The target is a bacterial UPF0033 domain-containing protein, possibly just one domain of it. The site is a helical face together with a neighbouring loop and strand, and the binder is a 119-residue nanobody (VHH).

Target sequence: METLDLRGLLCPLTWARTKYALSRLKPGADLLVLVDHRPAVPDIRRNAEETGNEVVSSRETDPGVWEMVLRKG

Starting nanobody: QVQLQESGGGLVQAGGSLRLSCAASGSIFRFYDMGWYRQAPGKLRELVAAIFDDGGTYYADSVKGRFTISRDNAKNTVYLQMNSLKAEDTAVYYCNAYGPRGGSLYDYWGQGTQVTVSS

Folding the sequences together gives this model.
Amino acid sequence: METLDLRGLLCPLTWARTKYALSRLKPGADLLVLVDHRPAVPDIRRNAEETGNEVVSSRETDPGVWEMVLRKG
Amino acid sequence: QVQLQESGGGLVQAGGSLRLSCAASGSIFRFYDMGWYRQAPGKLRELVAAIFDDGGTYYADSVKGRFTISRDNAKNTVYLQMNSLKAEDTAVYYCNAYGPRGGSLYDYWGQGTQVTVSS
Repeated sequence: METLDLRGLLCPLTWARTKYALSRLKPGADLLVLVDHRPAVPDIRRNAEETGNEVVSSRETDPGVWEMVLRKG
Repeated sequence: QVQLQESGGGLVQAGGSLRLSCAASGSIFRFYDMGWYRQAPGKLRELVAAIFDDGGTYYADSVKGRFTISRDNAKNTVYLQMNSLKAEDTAVYYCNAYGPRGGSLYDYWGQGTQVTVSS
């Protein structure tokens, strides 16, 4: 599972980098995304789903830090 | 610090092309994510294209296939080649630099350049 660390980034760059990372994956592969910008969580979820990918999980692992697992569609 | 200056905007007929340039002054250009945003009157600013410090790119769906972002790290300059322009591309275009990765993060903006596409 590939990891993409986006801590320190803001919207819309958080999605822009996520989209680029997903474009390089084969269907069914998972991507672990780390963000610490709260608006990025719903933004990545919405954009991932709109572009045919799955949000497998999303959780706050530490205060202000979220781990999202995305599956390439 | 970093200062950004856009150029290349103007009036162009639909179907035409323009090339925007964004010259960065200051240090450490190559460690920044560079982007072009646009804002039309009464609309929210949107990310049009970005080029990351590792050379990866992003394009908004509305411009994919028509616009190309590139960077020349030797000249500290980012370009946006805009082809097949449409009336809906009319906006003020802003250059953005965000970074540097691995340091204190800064968010720099240019003053904007007007692009007007006439039908």

Residues are numbered sequentially along each chain, not by an antibody scheme. All structures and outcomes here are computed, and no affinity has been measured. Each trial makes substitutions in the template, the best nanobody so far.

The target offers D5 on the strand, G8, L9 and L10 in the loop, and helical P12, L13, W15, A16, R17, K19 and Y20.

## Trial 1: CDR2

Problem: Is D53T+D54N+T57M predicted to weaken or strengthen the binder's grip?

Solution: It weakens the predicted grip greatly, and no reliable pose emerges. In the template, binder D53 forms a salt bridge with target R17, while D54 and T57 only graze target R17 and Y20, respectively. Removing two negative charges near an arginine may be costly, but no substitution is tested alone here.

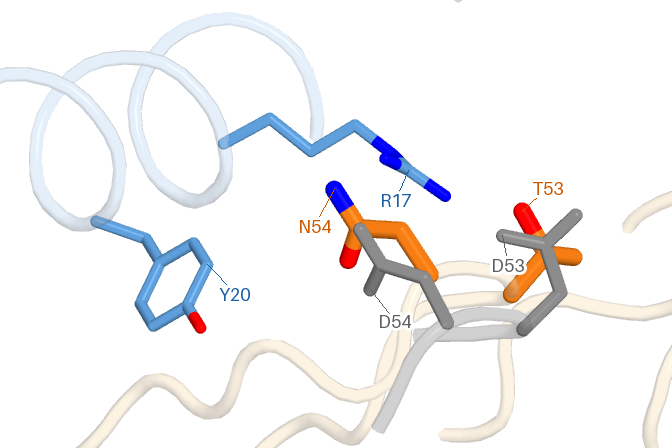
D53T and D54N laid onto the earlier pose near target R17 and Y20, with old side chains gray, new ones orange and target residues blue. Throughout, dashed lines are the polar contacts of just the one model drawn; a bond that most other predictions lack is treated as absent in the text.

## Trial 2: CDR1

Problem: Is the D33A variant expected to bind more tightly or more loosely than the template?

Solution: Far more loosely, with no dependable modelled pose. Binder D33 forms a salt bridge with target R17, and alanine has neither the charge nor the reach to replace it. Since nothing else changes, this pairing looks like an anchor.

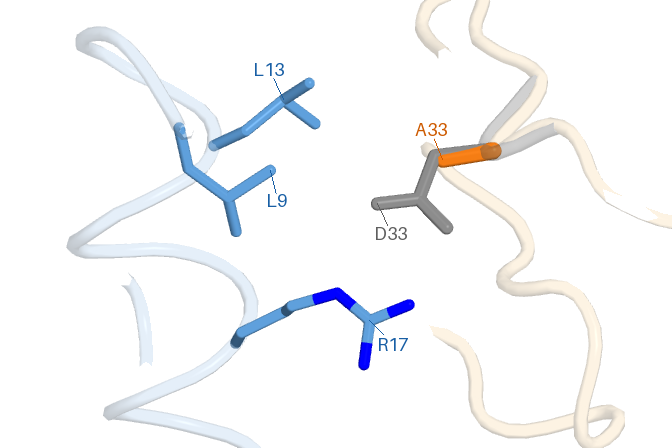
D33A laid onto the earlier pose, with target L9, L13 and R17.

## Trial 3: CDR1 and CDR2

Problem: Imagine the template with Y32L+F52I+G56N. How would its predicted affinity compare?

Solution: Much lower, and its placement is uncertain. Binder F52 lies against target A16, R17 and Y20, whereas Y32 has no lasting contact and G56 only brushes target Y20. Branched isoleucine may fit poorly where a flat ring sat, though the other substitutions could contribute.

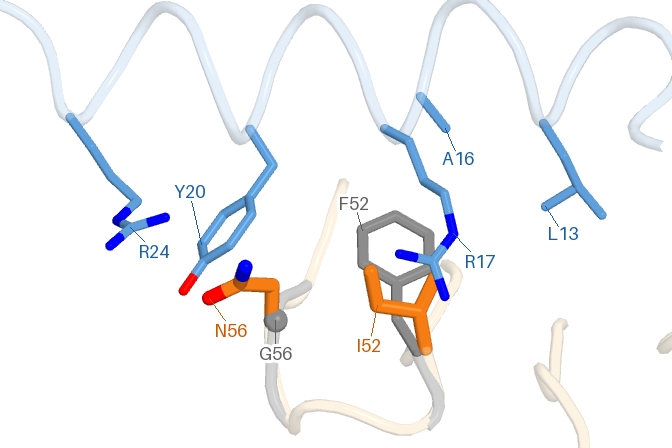
F52I and G56N laid onto the earlier pose, with target L13, A16, R17, Y20 and R24.

## Trial 4: CDR2 and CDR3

Problem: Does F52Y+Y98L+L105Y weaken or strengthen the modelled grip?

Solution: It weakens it sharply, leaving no convincing pose. Binder Y98 hydrogen-bonds to the backbone of target G8 and nestles against G8, L9, L10 and L13. Leucine cannot make that bond. The variant also adds a hydroxyl to F52 on the target helix and enlarges L105 beside target G8, so the cause is unresolved.

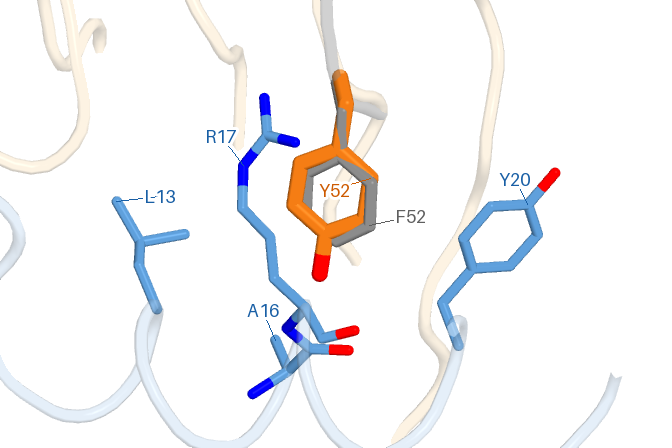
F52Y laid onto the earlier pose, with target L13, A16, R17 and Y20.

## Trial 5: CDR2 and CDR3

Problem: Should D54Q+Y58F+R101M make predicted binding tighter or looser?

Solution: Much looser, without a trustworthy pose. Binder Y58 rests on target A16 and K19, and D54 skims target R17. Binder R101 hydrogen-bonds to the backbone of target D5 and leans on L9, but sits near the like-charged target R17. Any relief of that repulsion seems outweighed, perhaps by the loss of polar groups.

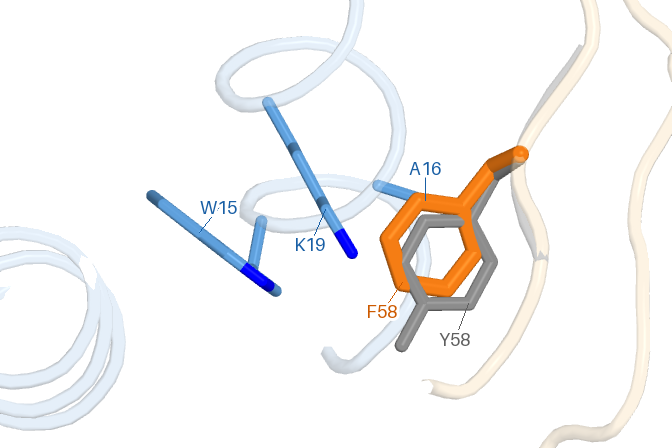
Y58F laid onto the earlier pose, with target W15, A16 and K19.

## Trial 6: CDR3

Problem: Suppose only L105F is introduced. How does the computed affinity compare?

Solution: It is far lower, and the binder cannot be placed with confidence. Binder L105 sits against target G8. Glycine has no side chain, so this contact is with the target's backbone, where a rigid, larger ring may not fit.

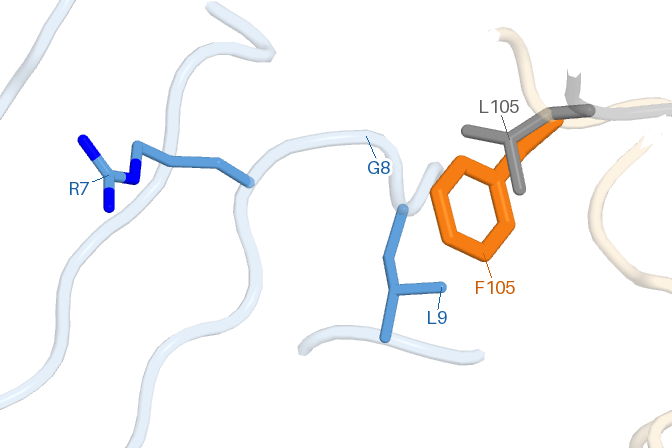
L105F laid onto the earlier pose, with target R7, G8 and L9.

## Trial 7: CDR2 and CDR3

Problem: Is D53T+G99P+P100Y expected to weaken or strengthen the grip?

Solution: It strengthens the predicted grip, and this variant becomes the template. Binder positions 99 and 100 previously had no stable contact. Now P99 grazes target L9, while Y100 hydrogen-bonds to the backbone of target D5 and lies against L9 and R17. Binder T53 replaces the salt bridge to target R17 with a hydrogen bond.

Binder R101 gives up its bond to the target D5 backbone and its closeness to R17, and L105 leaves target G8. Better packing and less repulsion plausibly help, though the credit belongs to the set. D53T, also present in trial 1, is evidently tolerated in this company.

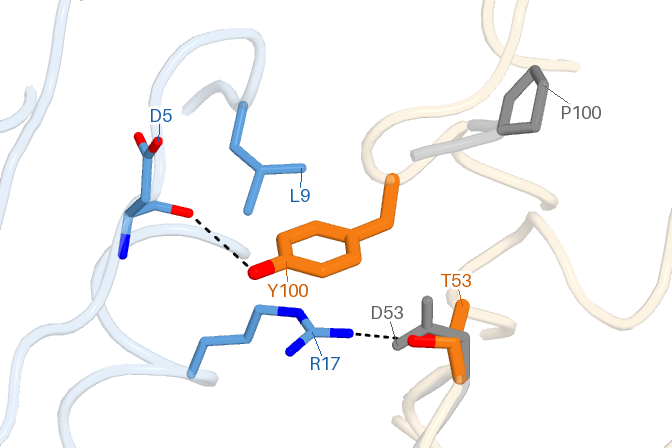
P100Y and D53T, with the old binder laid onto the new pose near target D5, L9 and R17.

## Trial 8: CDR2 and CDR3

Problem: Is the F52Y+Y98F+P99G variant modelled to bind more tightly or more loosely?

Solution: Far more loosely, with no clear pose. Phenylalanine keeps the ring of binder Y98 but lacks the hydroxyl, a likely partner for the target G8 backbone. Glycine may loosen CDR3 beside target L9, and F52Y again alters the ring on the target helix. Any of these could matter.

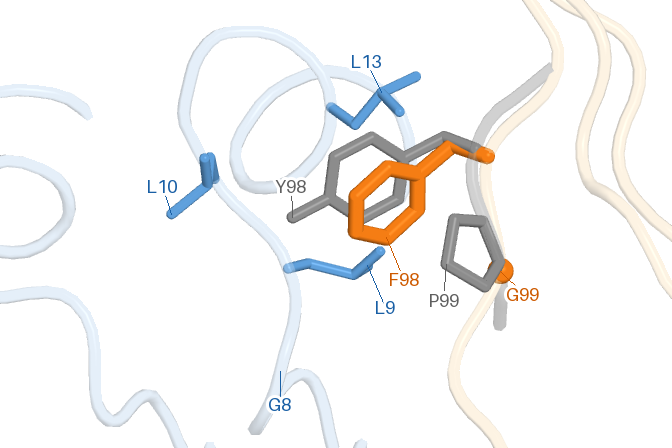
Y98F and P99G laid onto the earlier pose, with target G8, L9, L10 and L13.

## Trial 9: CDR2

Problem: Picture the template with F52W alone. How would its predicted affinity compare?

Solution: Much lower, and no credible pose is found. Tryptophan is aromatic too but bulkier than binder F52, which suggests that the space against target A16, R17 and Y20 selects for shape as well as ring chemistry.

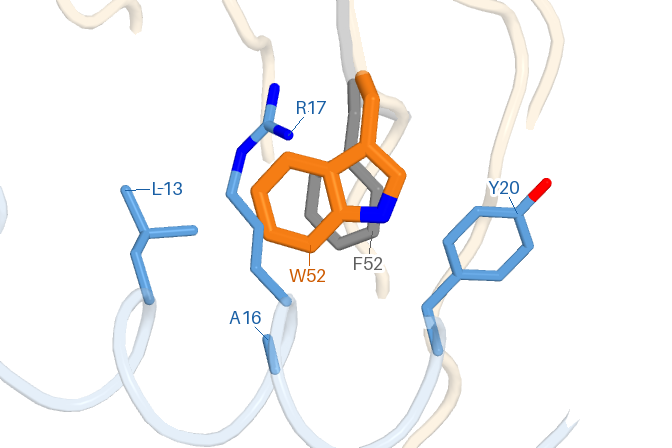
F52W laid onto the earlier pose, with target L13, A16, R17 and Y20.

## Trial 10: CDR2

Problem: Does D54N weaken or strengthen the computed grip?

Solution: It weakens it greatly, and the pose becomes unreliable. Binder D54 only brushes target Y20 in this template, and asparagine removes its charge while keeping its size. So faint a contact does not explain so large a drop.

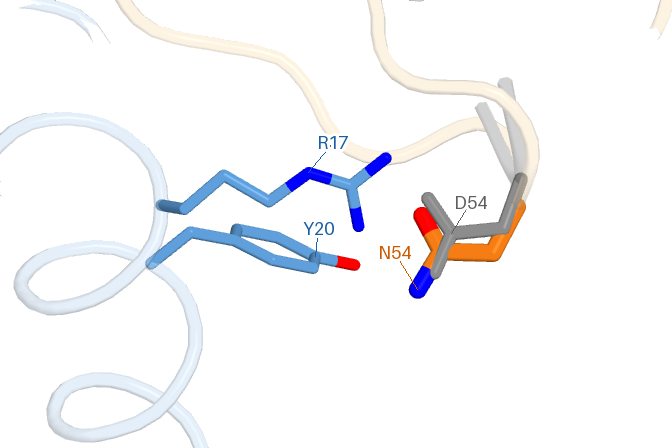
D54N, with target R17 and Y20.

## Trial 11: CDR2 and CDR3

Problem: Is the T57M+Y59L+D107E variant predicted to bind more tightly or more loosely?

Solution: More tightly, so it becomes the template. Binder Y59 had drifted to a marginal contact with target K19, and L59 restores a backbone hydrogen bond seen in the starting design. Since backbone is involved, leucine may help indirectly, by positioning the chain. M57 grazes target Y20 as T57 did, and position 107 makes no lasting contact before or after. The individual contributions are unknown.

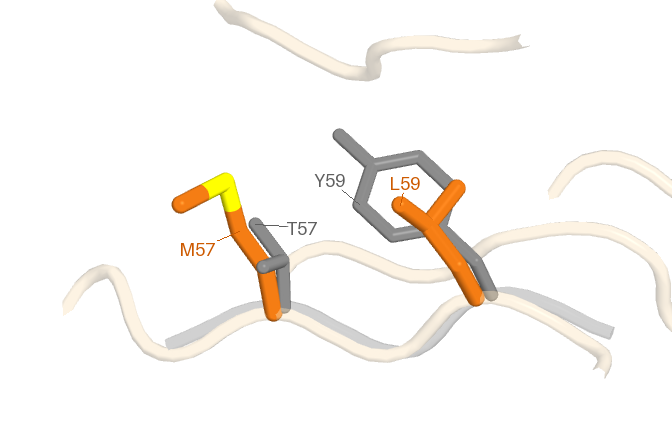
Y59L and T57M, with no target residue close enough to be drawn.

## Trial 12: CDR2 and CDR3

Problem: Imagine adding T53Y+M57W+Y98V. How would the expected affinity compare?

Solution: Lower than the template's. Binder V98 keeps contact with target L13 but loses L9, L10 and the hydrogen bond to G8. Binder Y53 only skims target R17, where T53 made a hydrogen bond. W57 now packs against target Y20 and binder D54 gains a salt bridge with target R17, but these gains apparently fall short of the losses.

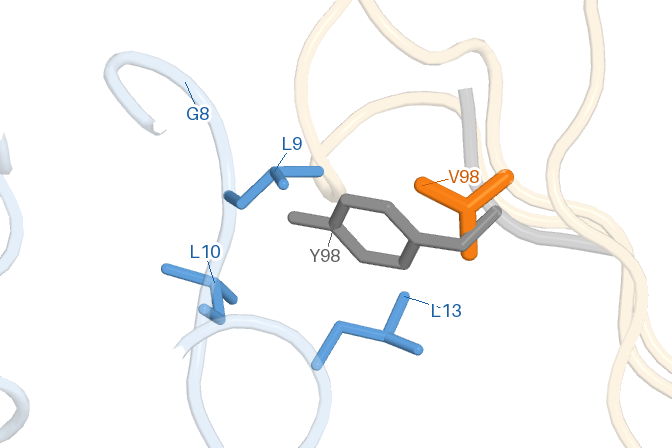
Y98V, with target G8, L9, L10 and L13.

## Trial 13: CDR2

Problem: Is F52T+T53D+G56I predicted to weaken or strengthen the grip?

Solution: It weakens the predicted grip severely, leaving the pose undetermined. Aspartate at 53 could in principle pair with target R17 again, but small, polar threonine probably cannot cover the helix as binder F52 does. Isoleucine also adds bulk where G56 grazed target Y20. The effects cannot be separated.

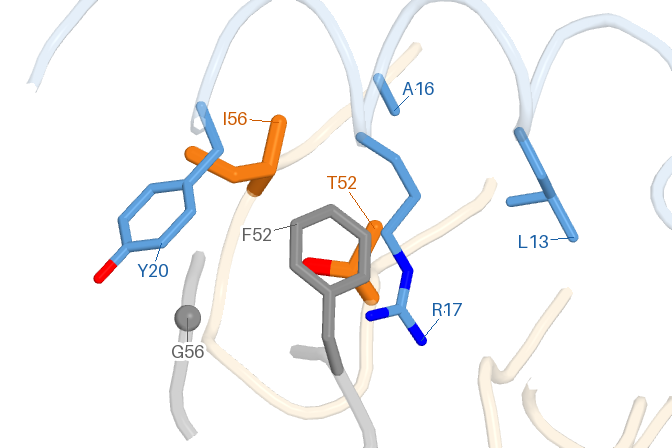
F52T and G56I, with target L13, A16, R17 and Y20.

## Trial 14: CDR2 and CDR3

Problem: Does F52I+P99V+Y100T make modelled binding tighter or looser?

Solution: Far looser, with no secure placement. Binder F52 and Y100 both lie against target R17, and both rings disappear. Threonine is probably too short to reach the target D5 backbone, and valine lacks proline's restraint beside target L9. Several losses may add up.

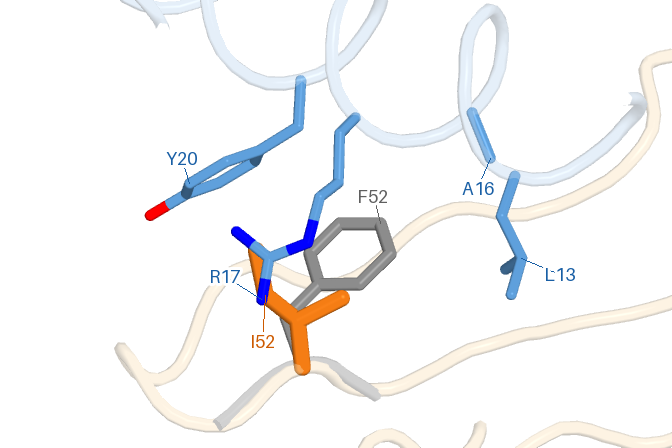
F52I laid onto the earlier pose, with target L13, A16, R17 and Y20.

## Trial 15: CDR2

Problem: Suppose the present template differs only by D54N. How does its predicted affinity compare?

Solution: It is roughly unchanged, and the template stays. Binder D54 grazes target Y20, and N54 grazes both R17 and Y20. The same substitution fared very badly in trial 10, before T57M+Y59L+D107E, so its effect seems to depend on the background, or the earlier prediction was fragile.

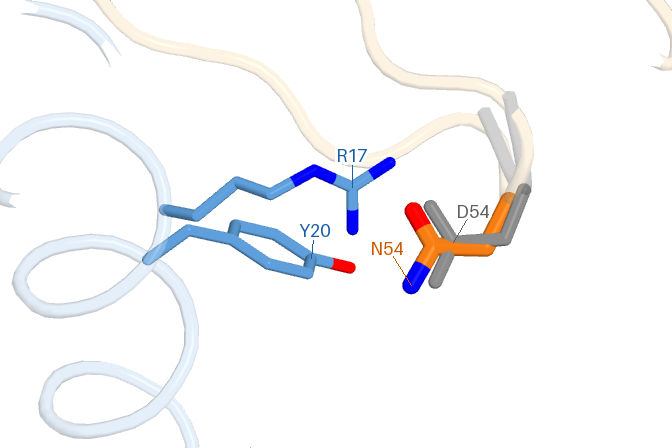
D54N, with target R17 and Y20.

## Trial 16: CDR2 and CDR3

Problem: Does A50L+Y58F+Y100M weaken or strengthen the expected grip?

Solution: It weakens it greatly, and no firm pose results. Leucine may crowd target L13, which binder A50 just reaches. Y58F removes a hydroxyl from the ring on target A16 and K19, and methionine is unlikely to replace the hydrogen bond from binder Y100 to target D5. None is isolated as the cause.

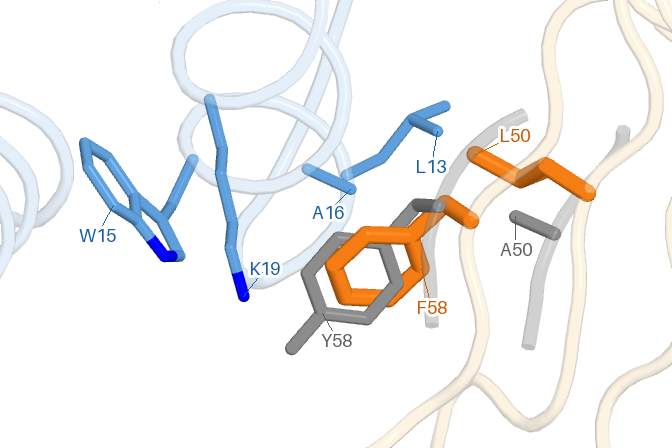
Y58F and A50L, with target L13, W15, A16 and K19.

## Trial 17: CDR3

Problem: Is the Y106S variant predicted to bind more tightly or more loosely?

Solution: More tightly, and it becomes the template. Neither tyrosine nor serine at binder position 106 has a persistent target contact, so the contacts do not explain the gain. An indirect effect on the shape of CDR3 is possible.

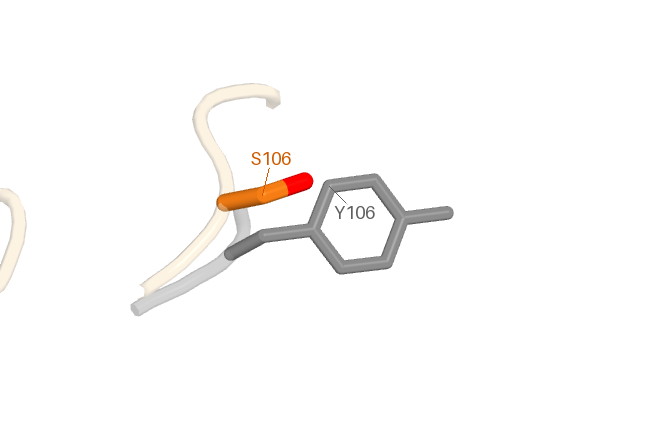
Y106S, with no target residue close enough to be drawn.

## Trial 18: CDR3

Problem: Imagine the template with only Y100V. How would its computed affinity compare?

Solution: Lower, so the template stays. Binder V100 loses the hydrogen bond to the target D5 backbone and only brushes L9 and R17, where tyrosine packed. This single substitution suggests that tyrosine's reach, ring and hydroxyl suit the spot.

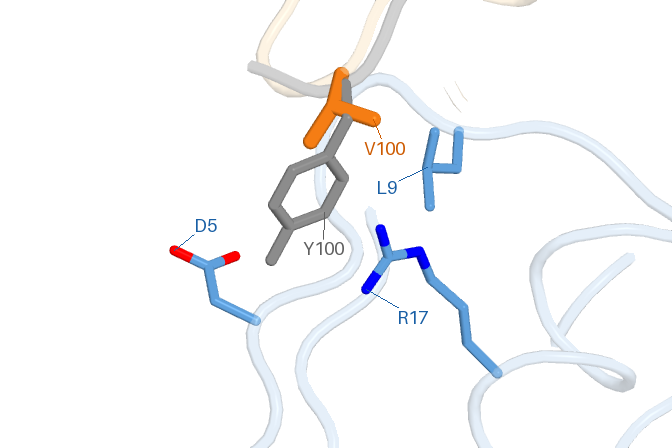
Y100V, with target D5, L9 and R17.

## The resulting design

The best design comes from trial 17 and carries D53T+T57M+Y59L+G99P+P100Y+Y106S+D107E. It is predicted to bind far better than the starting nanobody, with a confidently modelled interface.

Final sequence: QVQLQESGGGLVQAGGSLRLSCAASGSIFRFYDMGWYRQAPGKLRELVAAIFTDGGMYLADSVKGRFTISRDNAKNTVYLQMNSLKAEDTAVYYCNAYPYRGGSLSEYWGQGTQVTVSS

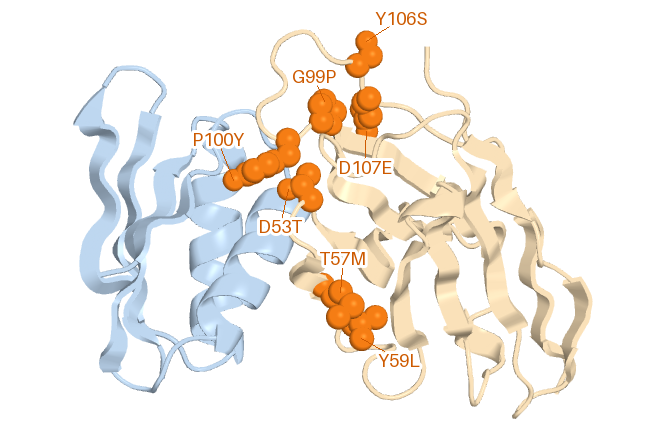
The whole final complex, with the target pale blue, the binder pale orange and side chains that differ from the start as orange spheres.

## What this target wants

The predictions favor surrounding target R17 with an acid at binder position 33, a hydrogen-bonding threonine at 53, and the rings of F52 and Y100. Phenylalanine at 52 also covers target A16 and Y20. Every variant replacing it fares far worse, although only tryptophan is tested alone.

Along the target's loop and strand, they favor tyrosines at binder positions 98 and 100, which combine hydrophobic packing with hydrogen bonds to the G8 and D5 backbones. In the final model, binder R101 forms a salt bridge with target D5. Elsewhere, binder Y37 and L47 provide hydrophobic cover for target P12, while target K19 receives packing from binder Y58, a backbone hydrogen bond from L59 and a salt bridge from D61.

The predictions argue against removing the acid at 33, resizing the ring at 52, shortening the tyrosines at 98 and 100, and, at least in the starting design, putting phenylalanine at 105. They favor serine over tyrosine at 106, so positions without a steady contact also deserve testing.